The target was a pyridoxamine 5'-phosphate oxidase N-terminal domain-containing protein from Alphaproteobacteria, with this sequence: MKAAFKRQIIALLDQHRIMSVATNRPDGWPQATIVGYANDGLVIYCFIARDSQKFANLMRDPRVSIAIANDVRQPLQIKGLSMAARAEWVEARGEIDHAYTLLLQRYPEYKIMPQPDPAAVPLMRFTPEIVSILDYSKGFGHSDLVSVNASDLEDVVEGRRHHWAGHPAESFNKRMAERSHM

The starting design was a 91-residue minibinder: MVAEFIEAFDDVFDNPNDPAYNRRMLRIINAIRAHYERKGSKWLVKLVDSFENAFRELVRTGGTEDALYKYYALAESLWFFALQDDEELQS

Backbone model:
């Protein structure tokens, strides 16, 4: 893809903490869930419980649909991603440790939880194949449709390691402010 | 169960000194632990144990900001890694 599109997709992935993931149930009904993720370039990591419906769906059919969007009141400020991706179960310890490091950078508040056991909480890698880039600042309903090729998945890290700049306690601080108004 | 957990989380967060809210949360914690014990999900049992420890510290301190933070963070972890996608507990 064009380098500008790749940068735009990665910037949108870097700006969000959660995504909507649709998986395929055995009977063909989609299951949509909200999950935390960390990306490494275009590659998306998520830890999923082995005994979950989502994991069973992915082991049967690895195809997913992913949606990310900002929550804004003005339609012309809508920015987001709609993706077709494939899931793979990652069992290599080095990649699991790398993904866990990325997740703690995205979710530093989770450092107090027990480290995920890969047998109980498999690491899934989502590899995007088709991306729709939503940017309504360019016109209502504007999207760019981009195919992902093998060279796009190469990590071009020029001193940047998914530097997530969000405040670690932001959601907690918002909830504390709500508590004060009770 | 999951809906009950969310309600009990908010009630304790807002009123950590209310004995009725605390008893309800402890009952829910025990039920969730028993559920993952039956499934053999050792890591999820450890996560529930970590949440219970944060809950008990919150009750003990009467709601310090540090205790509220840990309680919130571990509840969020339990939701993301387990409860959201557990259809047996959704009833």
């Amino acid at each position: 893809m064009k380098a500008a599109f790749k940068r735009q997709i990665i910037a949108l992935l870097d700006q969000h903490r959660i995504m909507s993931v649709a998986t395929n149930r055995p009977d063909g009904w989609p299951q949509a869930t909200i999950v935390g993720y960390a990306n490494d370039g275009l590659v998306i990591y998520c830890f999923i419980a082995r005994d979950s419906q989502k994991f069973a769906n992915l082991m049967r059919d690895p195809r997913v649909s992913i949606a990310i969007a900002n929550d804004v009141r003005q339609p012309l400020q809508i920015k987001g991603l709609s993706m077709a991706a494939r899931a793979e179960w990652v069992e290599a310890r080095g990649e699991i440790d790398h993904a866990y490091t990325l997740l703690l950078q995205r979710y530093p508040e989770y450092k107090i939880m027990p480290q995920p056991d890969p047998a109980a909480v498999p690491l899934m890698r989502f590899t995007p194949e088709i991306v729709s880039i939503l940017d309504y600042s360019k016109g209502f309903g504007h999207s760019d449709l981009v195919s992902v090729n093998a060279s796009d998945l190469e990590d071009v890290v020029e001193g940047r390691r998914h530097h997530w700049a969000g405040h670690p306690a932001e959601s907690f601080n918002k909830r504390m402010a709500e508590r004060s108004h009770m | 169960m999951v809906a009950e957990f969310i309600e009990a989380f908010d009630d304790v967060f807002d009123n950590p000194n209310d004995p009725a809210y605390n008893r309800r949360m402890l009952r829910i914690i025990n039920a969730i632990r028993a559920h993952y014990e039956r499934k053999g999900s050792k890591w999820l049992v450890k996560l529930v144990d970590s949440f219970e420890n944060a809950f008990r510290e919150l009750v003990r301190t009467g709601g310090t900001e540090d205790a509220l933070y840990k309680y919130y963070a571990l509840a969020e972890s339990l939701w993301f890694f387990a409860l959201q996608d557990d259809e047996e507990l959704q009833s």

The site had three main regions. A target helix bearing Phe172, Arg175, Met176 and Arg179 met the binder's first helix and the beginning of its fourth. A largely nonpolar target stretch from Glu109 to Val121, including Ile112, Met113 and Pro114, lay against the binder's third and fourth helices. The far end of the fourth helix reached past target Ile34 to a polar patch around target Gln31, Ser52 and Lys54.

All structures were computed, and each mutation's effect was judged from the predicted interface, with nothing measured. The starting design served as the running best until a variant outranked it.

The first round put phenylalanine in place of Leu47, in the binder's third helix, and the variant ranked worse. The leucine had rested against target Pro114. With phenylalanine, the binder could not be placed reliably on the target, so there were no new contacts to compare. The rigid ring may have fitted poorly where a smaller aliphatic chain had sat.

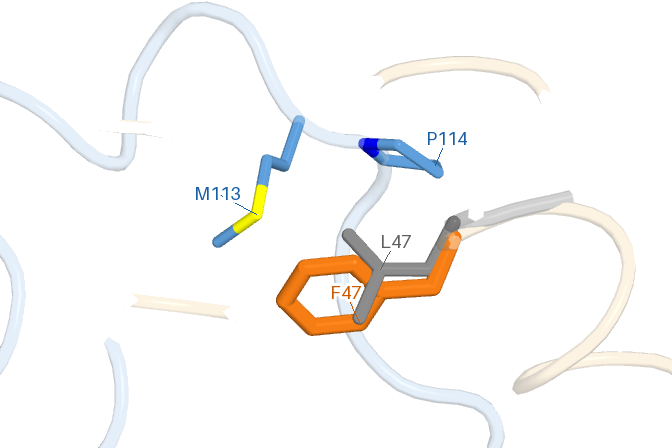
Phenylalanine (orange) in place of binder Leu47 (gray), with target Met113 and Pro114 in blue. Each close-up shows one of several predicted models, with close polar atoms joined by dashes; the text counts only contacts that most of the models share.

Phenylalanine in place of Lys46, one position earlier in the binder, was predicted to diminish binding. The lysine had also lain against target Pro114, presumably through its hydrocarbon stem. Aromatic rings often stack well on proline, but this variant yielded no dependable model of the complex, leaving the cause uncertain.

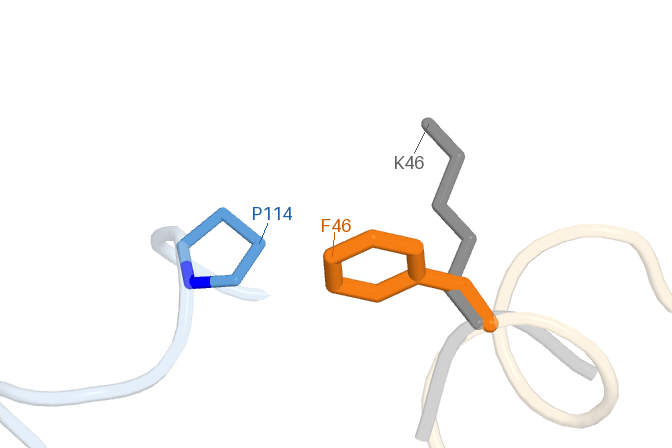
Phenylalanine in place of binder Lys46, shown with target Pro114.

With tryptophan in place of Tyr69, in the binder's fourth helix, the design ranked better. The tyrosine had packed against target Glu109 and Phe172; tryptophan kept both partners and also reached target Ala169. Its larger double ring probably covered more of a surface that already accepted an aromatic side chain. This variant became the running best.

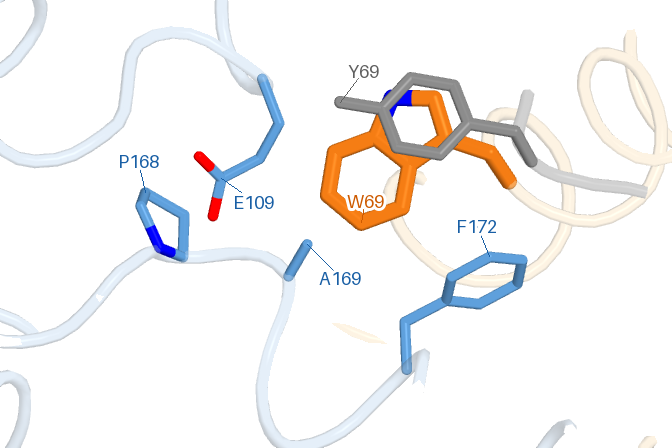
Tryptophan in place of binder Tyr69, among target Glu109, Pro168, Ala169 and Phe172.

On that background, tryptophan in place of binder Lys46 ranked far worse. Where lysine had leaned on target Pro114, the new ring could be assigned no contacts, because the binder's placement was too uncertain. Taken with the phenylalanine result, this suggested that the position suited a flexible, charged side chain better than a bulky aromatic one.

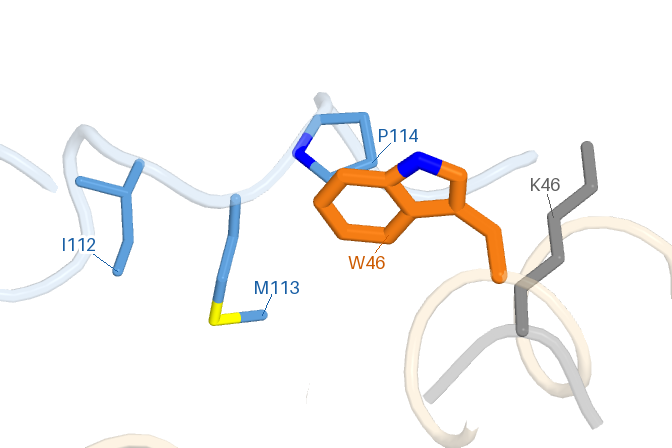
Tryptophan in place of binder Lys46, with target Ile112, Met113 and Pro114.

The fifth round returned to phenylalanine in place of binder Leu47, now alongside Trp69, and the mutation was predicted to diminish binding sharply. In the running best, leucine only grazed target Met113 and Pro114, yet its replacement again left no trustworthy bound arrangement. A light contact did not necessarily mean that there was room for something larger.

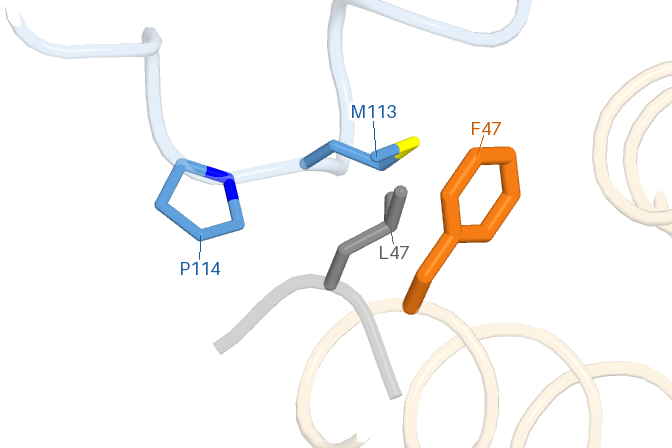
Phenylalanine in place of Leu47 in the binder carrying Trp69, with target Met113 and Pro114.

Tyrosine in place of Asp10, in the binder's first helix, ranked worse. The aspartate had formed a salt bridge with target Arg175. Tyrosine still lay against that arginine but could not pair with its charge, and elsewhere binder Lys46 lost contact with target Pro114. The added packing apparently did not repay the loss of the ion pair.

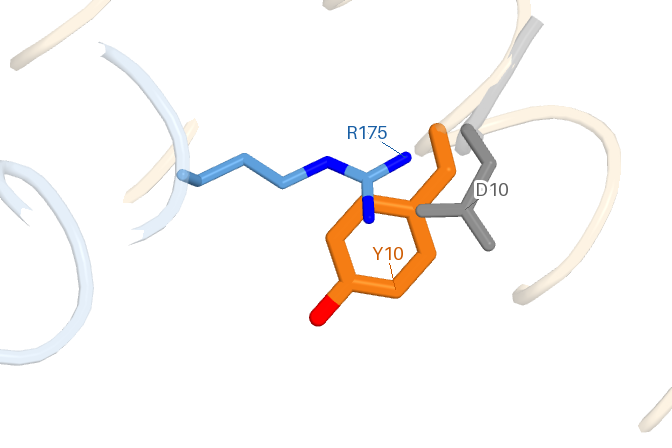
Tyrosine in place of binder Asp10, beside target Arg175.

Proline in place of Asp85, at the far end of the binder's fourth helix, was predicted to diminish binding. The aspartate's salt bridge to target Lys54 disappeared, and proline found no lasting partner. Binder Gln84 also lost its hydrogen bond to the backbone of target Ile34, while binder Phe80 traded target Ile18 for Gly36. Proline lacks both a charge and a backbone amide hydrogen, so it may have distorted the helix as well as removing the bridge.

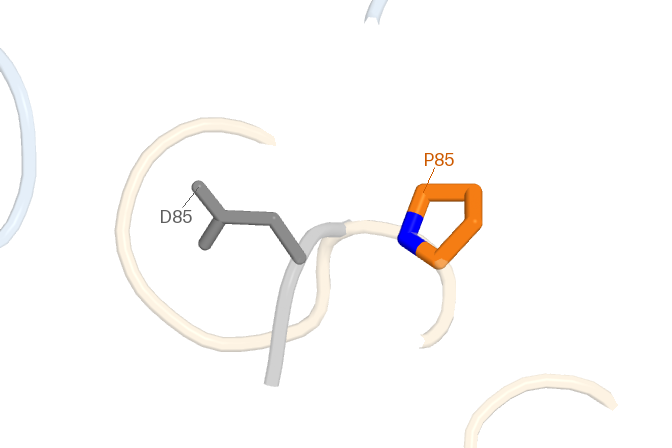
Proline in place of binder Asp85, with the old binder overlaid on the new pose and no target residue near enough to draw.

The eighth round placed alanine in place of Leu68, early in the binder's fourth helix, and the design ranked worse. Alanine still touched target Phe172 and Met176, as leucine had, but a methyl group buries much less surface. Binder Tyr72 stopped packing against target Ser171 and Arg175, and binder Asp14 parted from target Met182. A new hydrogen bond from the backbone of binder Gly63 to target Arg179 evidently did not compensate.

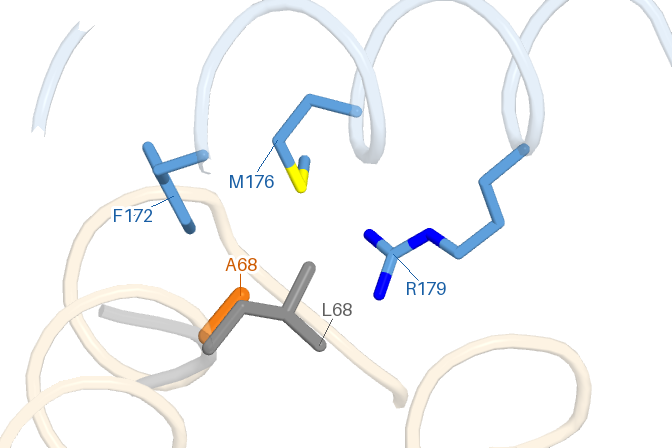
Alanine in place of binder Leu68, facing target Phe172, Met176 and Arg179.

One turn earlier in that helix, methionine in place of Glu65 ranked worse. Glutamate had touched target Phe172. Methionine kept that contact and added target Met176, while binder Glu87 gained a contact with target Gln53. These gains did not explain the result, and they showed that touching more residues need not improve a design.

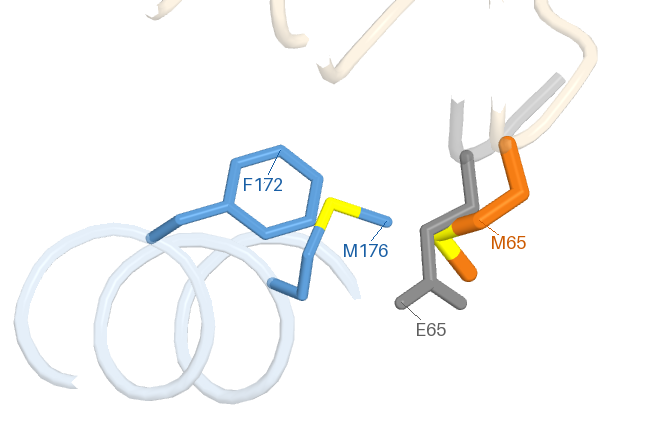
Methionine in place of binder Glu65, near target Phe172 and Met176.

Leucine in place of Phe80, in the binder's fourth helix, was predicted to boost binding. Phenylalanine had touched target Ile18, Ile34 and Val35, whereas leucine touched only Ile34. However, binder Trp79 now met Ile34 too, and binder Trp69 gained target Pro108 and Ile112. The smaller, still nonpolar side chain may have let the helix settle more favorably along the target. Leu80 joined Trp69 in the running best.

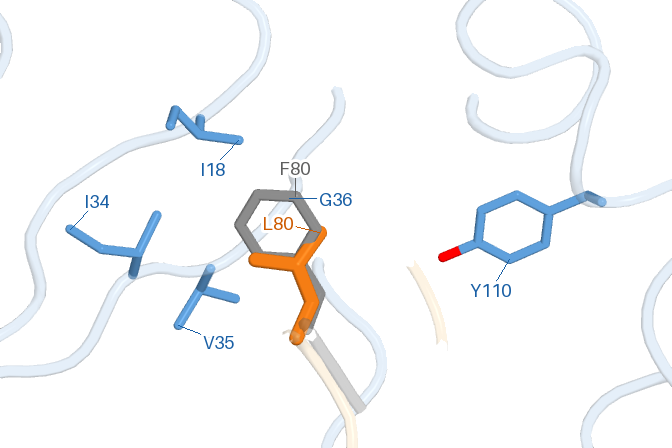
Leucine in place of binder Phe80, with target Ile18, Ile34, Val35, Gly36 and Tyr110.

Asparagine in place of Ser77, midway along the same binder helix, ranked far better. Serine had scarcely reached target Glu109 and Met113. Asparagine formed a hydrogen bond with the glutamate and packed against the methionine, so its longer amide side chain seemed to span a gap while giving the carboxylate a donor. The gain came despite lost contacts between binder Trp43 and target Pro116 and between binder Trp69 and target Ile112. Asn77 was carried forward with Trp69 and Leu80.

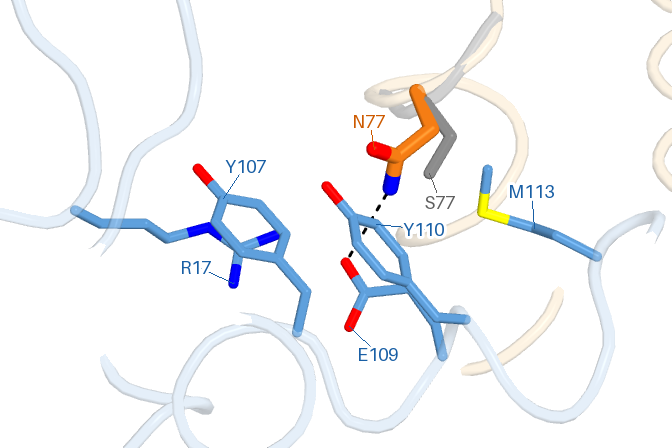
Asparagine in place of binder Ser77, among target Arg17, Tyr107, Glu109, Tyr110 and Met113.

In the twelfth round, tryptophan in place of Ser50, in the binder's third helix, was predicted to diminish binding greatly. Serine had only brushed target Ile112, Met113 and Pro114, and tryptophan packed against the latter two. But binder Trp43 and Lys46 both lost Pro114, and Trp43 lost its hydrogen bond to the backbone of target Gln115. Although Trp43 regained target Pro116 and binder Asn77 reached target Tyr110, the large ring appeared to have displaced useful neighbors.

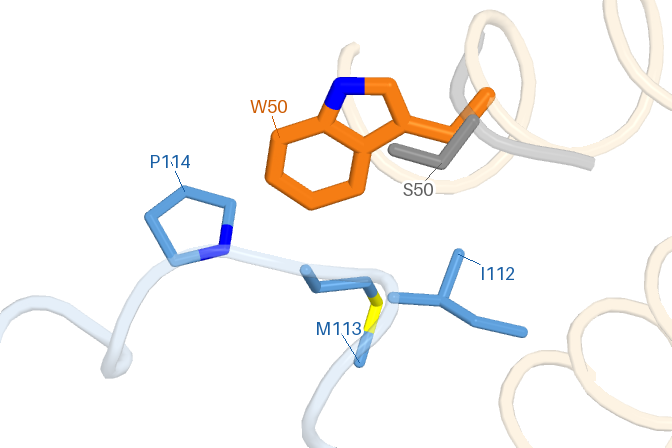
Tryptophan in place of binder Ser50, next to target Ile112, Met113 and Pro114.

A variant with isoleucine in place of Tyr72, in the binder's fourth helix, ranked worse. Tyrosine had lain across target Ser171, Phe172 and Arg175 and hydrogen-bonded to the serine. Isoleucine, shorter and without a hydroxyl, retained only Phe172 and Arg175. Binder Phe13 and Leu68 also lost target Phe172, and binder Asp14 lost its salt bridge to target Arg175, suggesting that the tyrosine helped to organize this whole cluster.

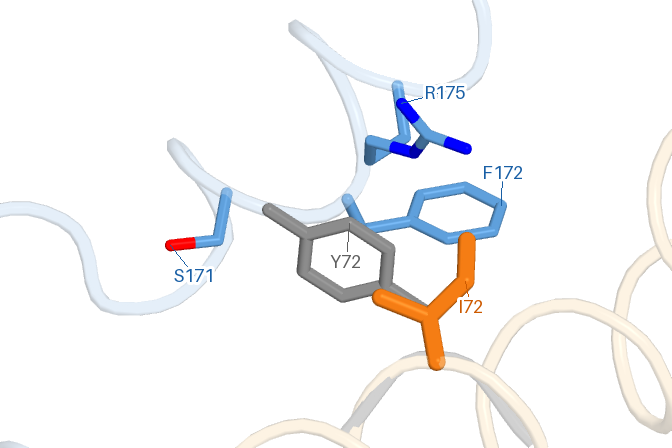
Isoleucine in place of binder Tyr72, with target Ser171, Phe172 and Arg175.

Isoleucine in place of Phe13, in the binder's first helix, was predicted to diminish binding. Phenylalanine had contacted target Phe172, Arg175, Met176 and Arg179, with its backbone hydrogen-bonded to Arg179. Isoleucine held no consistent contact, and the salt bridges from binder Asp10 and Asp14 to target Arg175 vanished. Binder Trp43 and Trp69 gained contacts elsewhere, but this position seemed to need the reach and flat face of the ring.

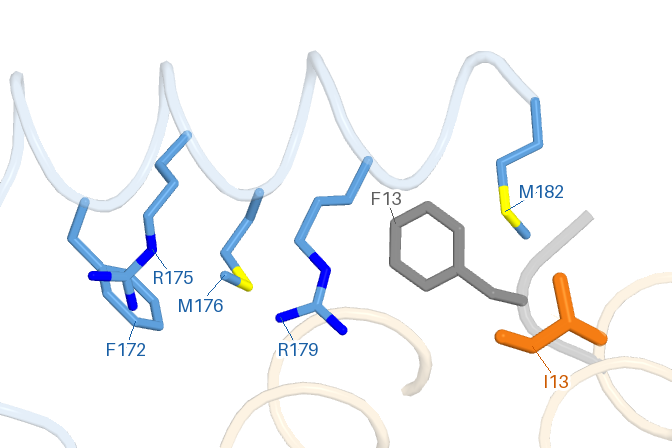
Isoleucine in place of binder Phe13, with target Phe172, Arg175, Met176, Arg179 and Met182.

With methionine in place of binder Asp85, the design ranked far worse. In the running best, the aspartate now touched target Ser52 and Gln53, hydrogen-bonded to target Gln31 and the backbone of Gln53 and Lys54, and formed a salt bridge with Lys54. The methionine variant gave no reliable complex. A long nonpolar side chain was probably unable to satisfy this cluster of hydrogen-bond donors and positive charge.

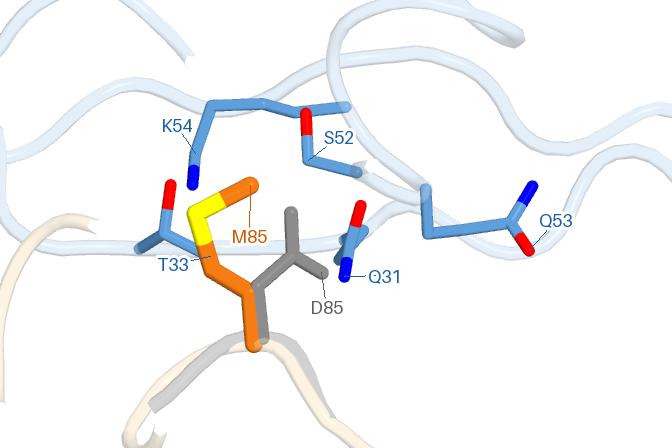
Methionine in place of binder Asp85, overlaid on the earlier design's pose, with target Gln31, Thr33, Ser52, Gln53 and Lys54.

Glutamine in place of the same Asp85 was predicted to diminish binding substantially. It gave up the aspartate's network with target Gln31 and Ser52 through Lys54, instead touching target Ile48 and hydrogen-bonding to the backbone of target Phe47 and Ala49. Among other shifts, binder Glu76 lost a salt bridge to target Arg17. Polarity alone therefore seemed insufficient: the proline, methionine and glutamine results all pointed to a need for a short, negatively charged side chain.

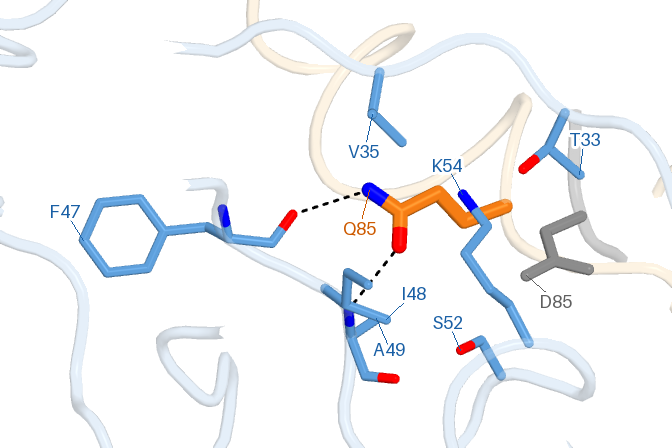
Glutamine in place of binder Asp85, among target residues including Phe47, Ile48, Ala49, Ser52 and Lys54.

Glutamine in place of binder Leu68 ranked worse. Leucine had nestled against target Phe172, Met176 and Arg179, whereas glutamine made no persistent contact. Binder Phe13 lost target Phe172 and Arg175, and binder Asp10 switched its salt bridge from Arg175 to target Arg179, which binder Asp14 also engaged. Together with the alanine result, this implied that position 68 needed both bulk and nonpolar character.

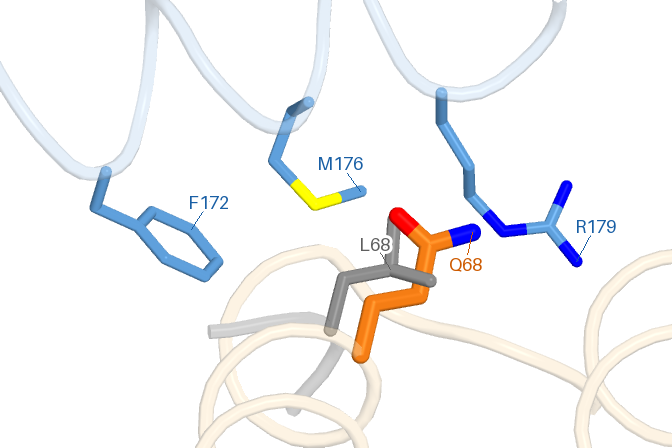
Glutamine in place of binder Leu68, facing target Phe172, Met176 and Arg179.

The best design overall carried tryptophan in place of Tyr69, asparagine in place of Ser77 and leucine in place of Phe80, all in the fourth helix. It ranked far better than the starting design, and its interface was predicted with confidence.

Its sequence was: MVAEFIEAFDDVFDNPNDPAYNRRMLRIINAIRAHYERKGSKWLVKLVDSFENAFRELVRTGGTEDALWKYYALAENLWLFALQDDEELQS

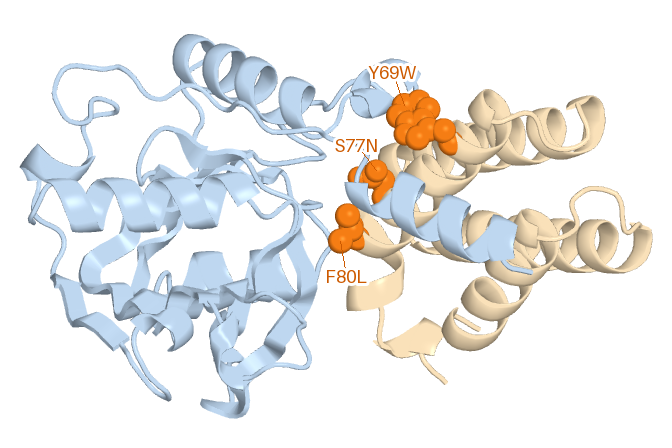
The whole final complex, with the target in pale blue, the binder in pale orange and the mutated side chains as orange spheres.

The predictions favored a binder whose fourth helix matched the changing chemistry along its path. That meant a broad aromatic ring at binder position 69 against target Glu109 and Phe172, an amide at 77 able to reach target Glu109, and a moderately sized nonpolar side chain at 80 beside target Ile34. At 85 they favored aspartate, paired with target Lys54 and the surrounding hydrogen-bond donors.

Against the target helix bearing Phe172, the preferred binder residues were phenylalanine at 13, leucine at 68 and tyrosine at 72, with glutamate retained at 65 and an acidic residue at 10 for target Arg175. Around target Pro114, where binder Trp43 already lay, the predictions favored keeping Lys46, Leu47 and Ser50 on the binder. The changes they counted against were adding aromatic bulk at those three positions, trimming the side chains around target Phe172 or making position 68 polar, and giving up the negative charge at binder position 10 or 85.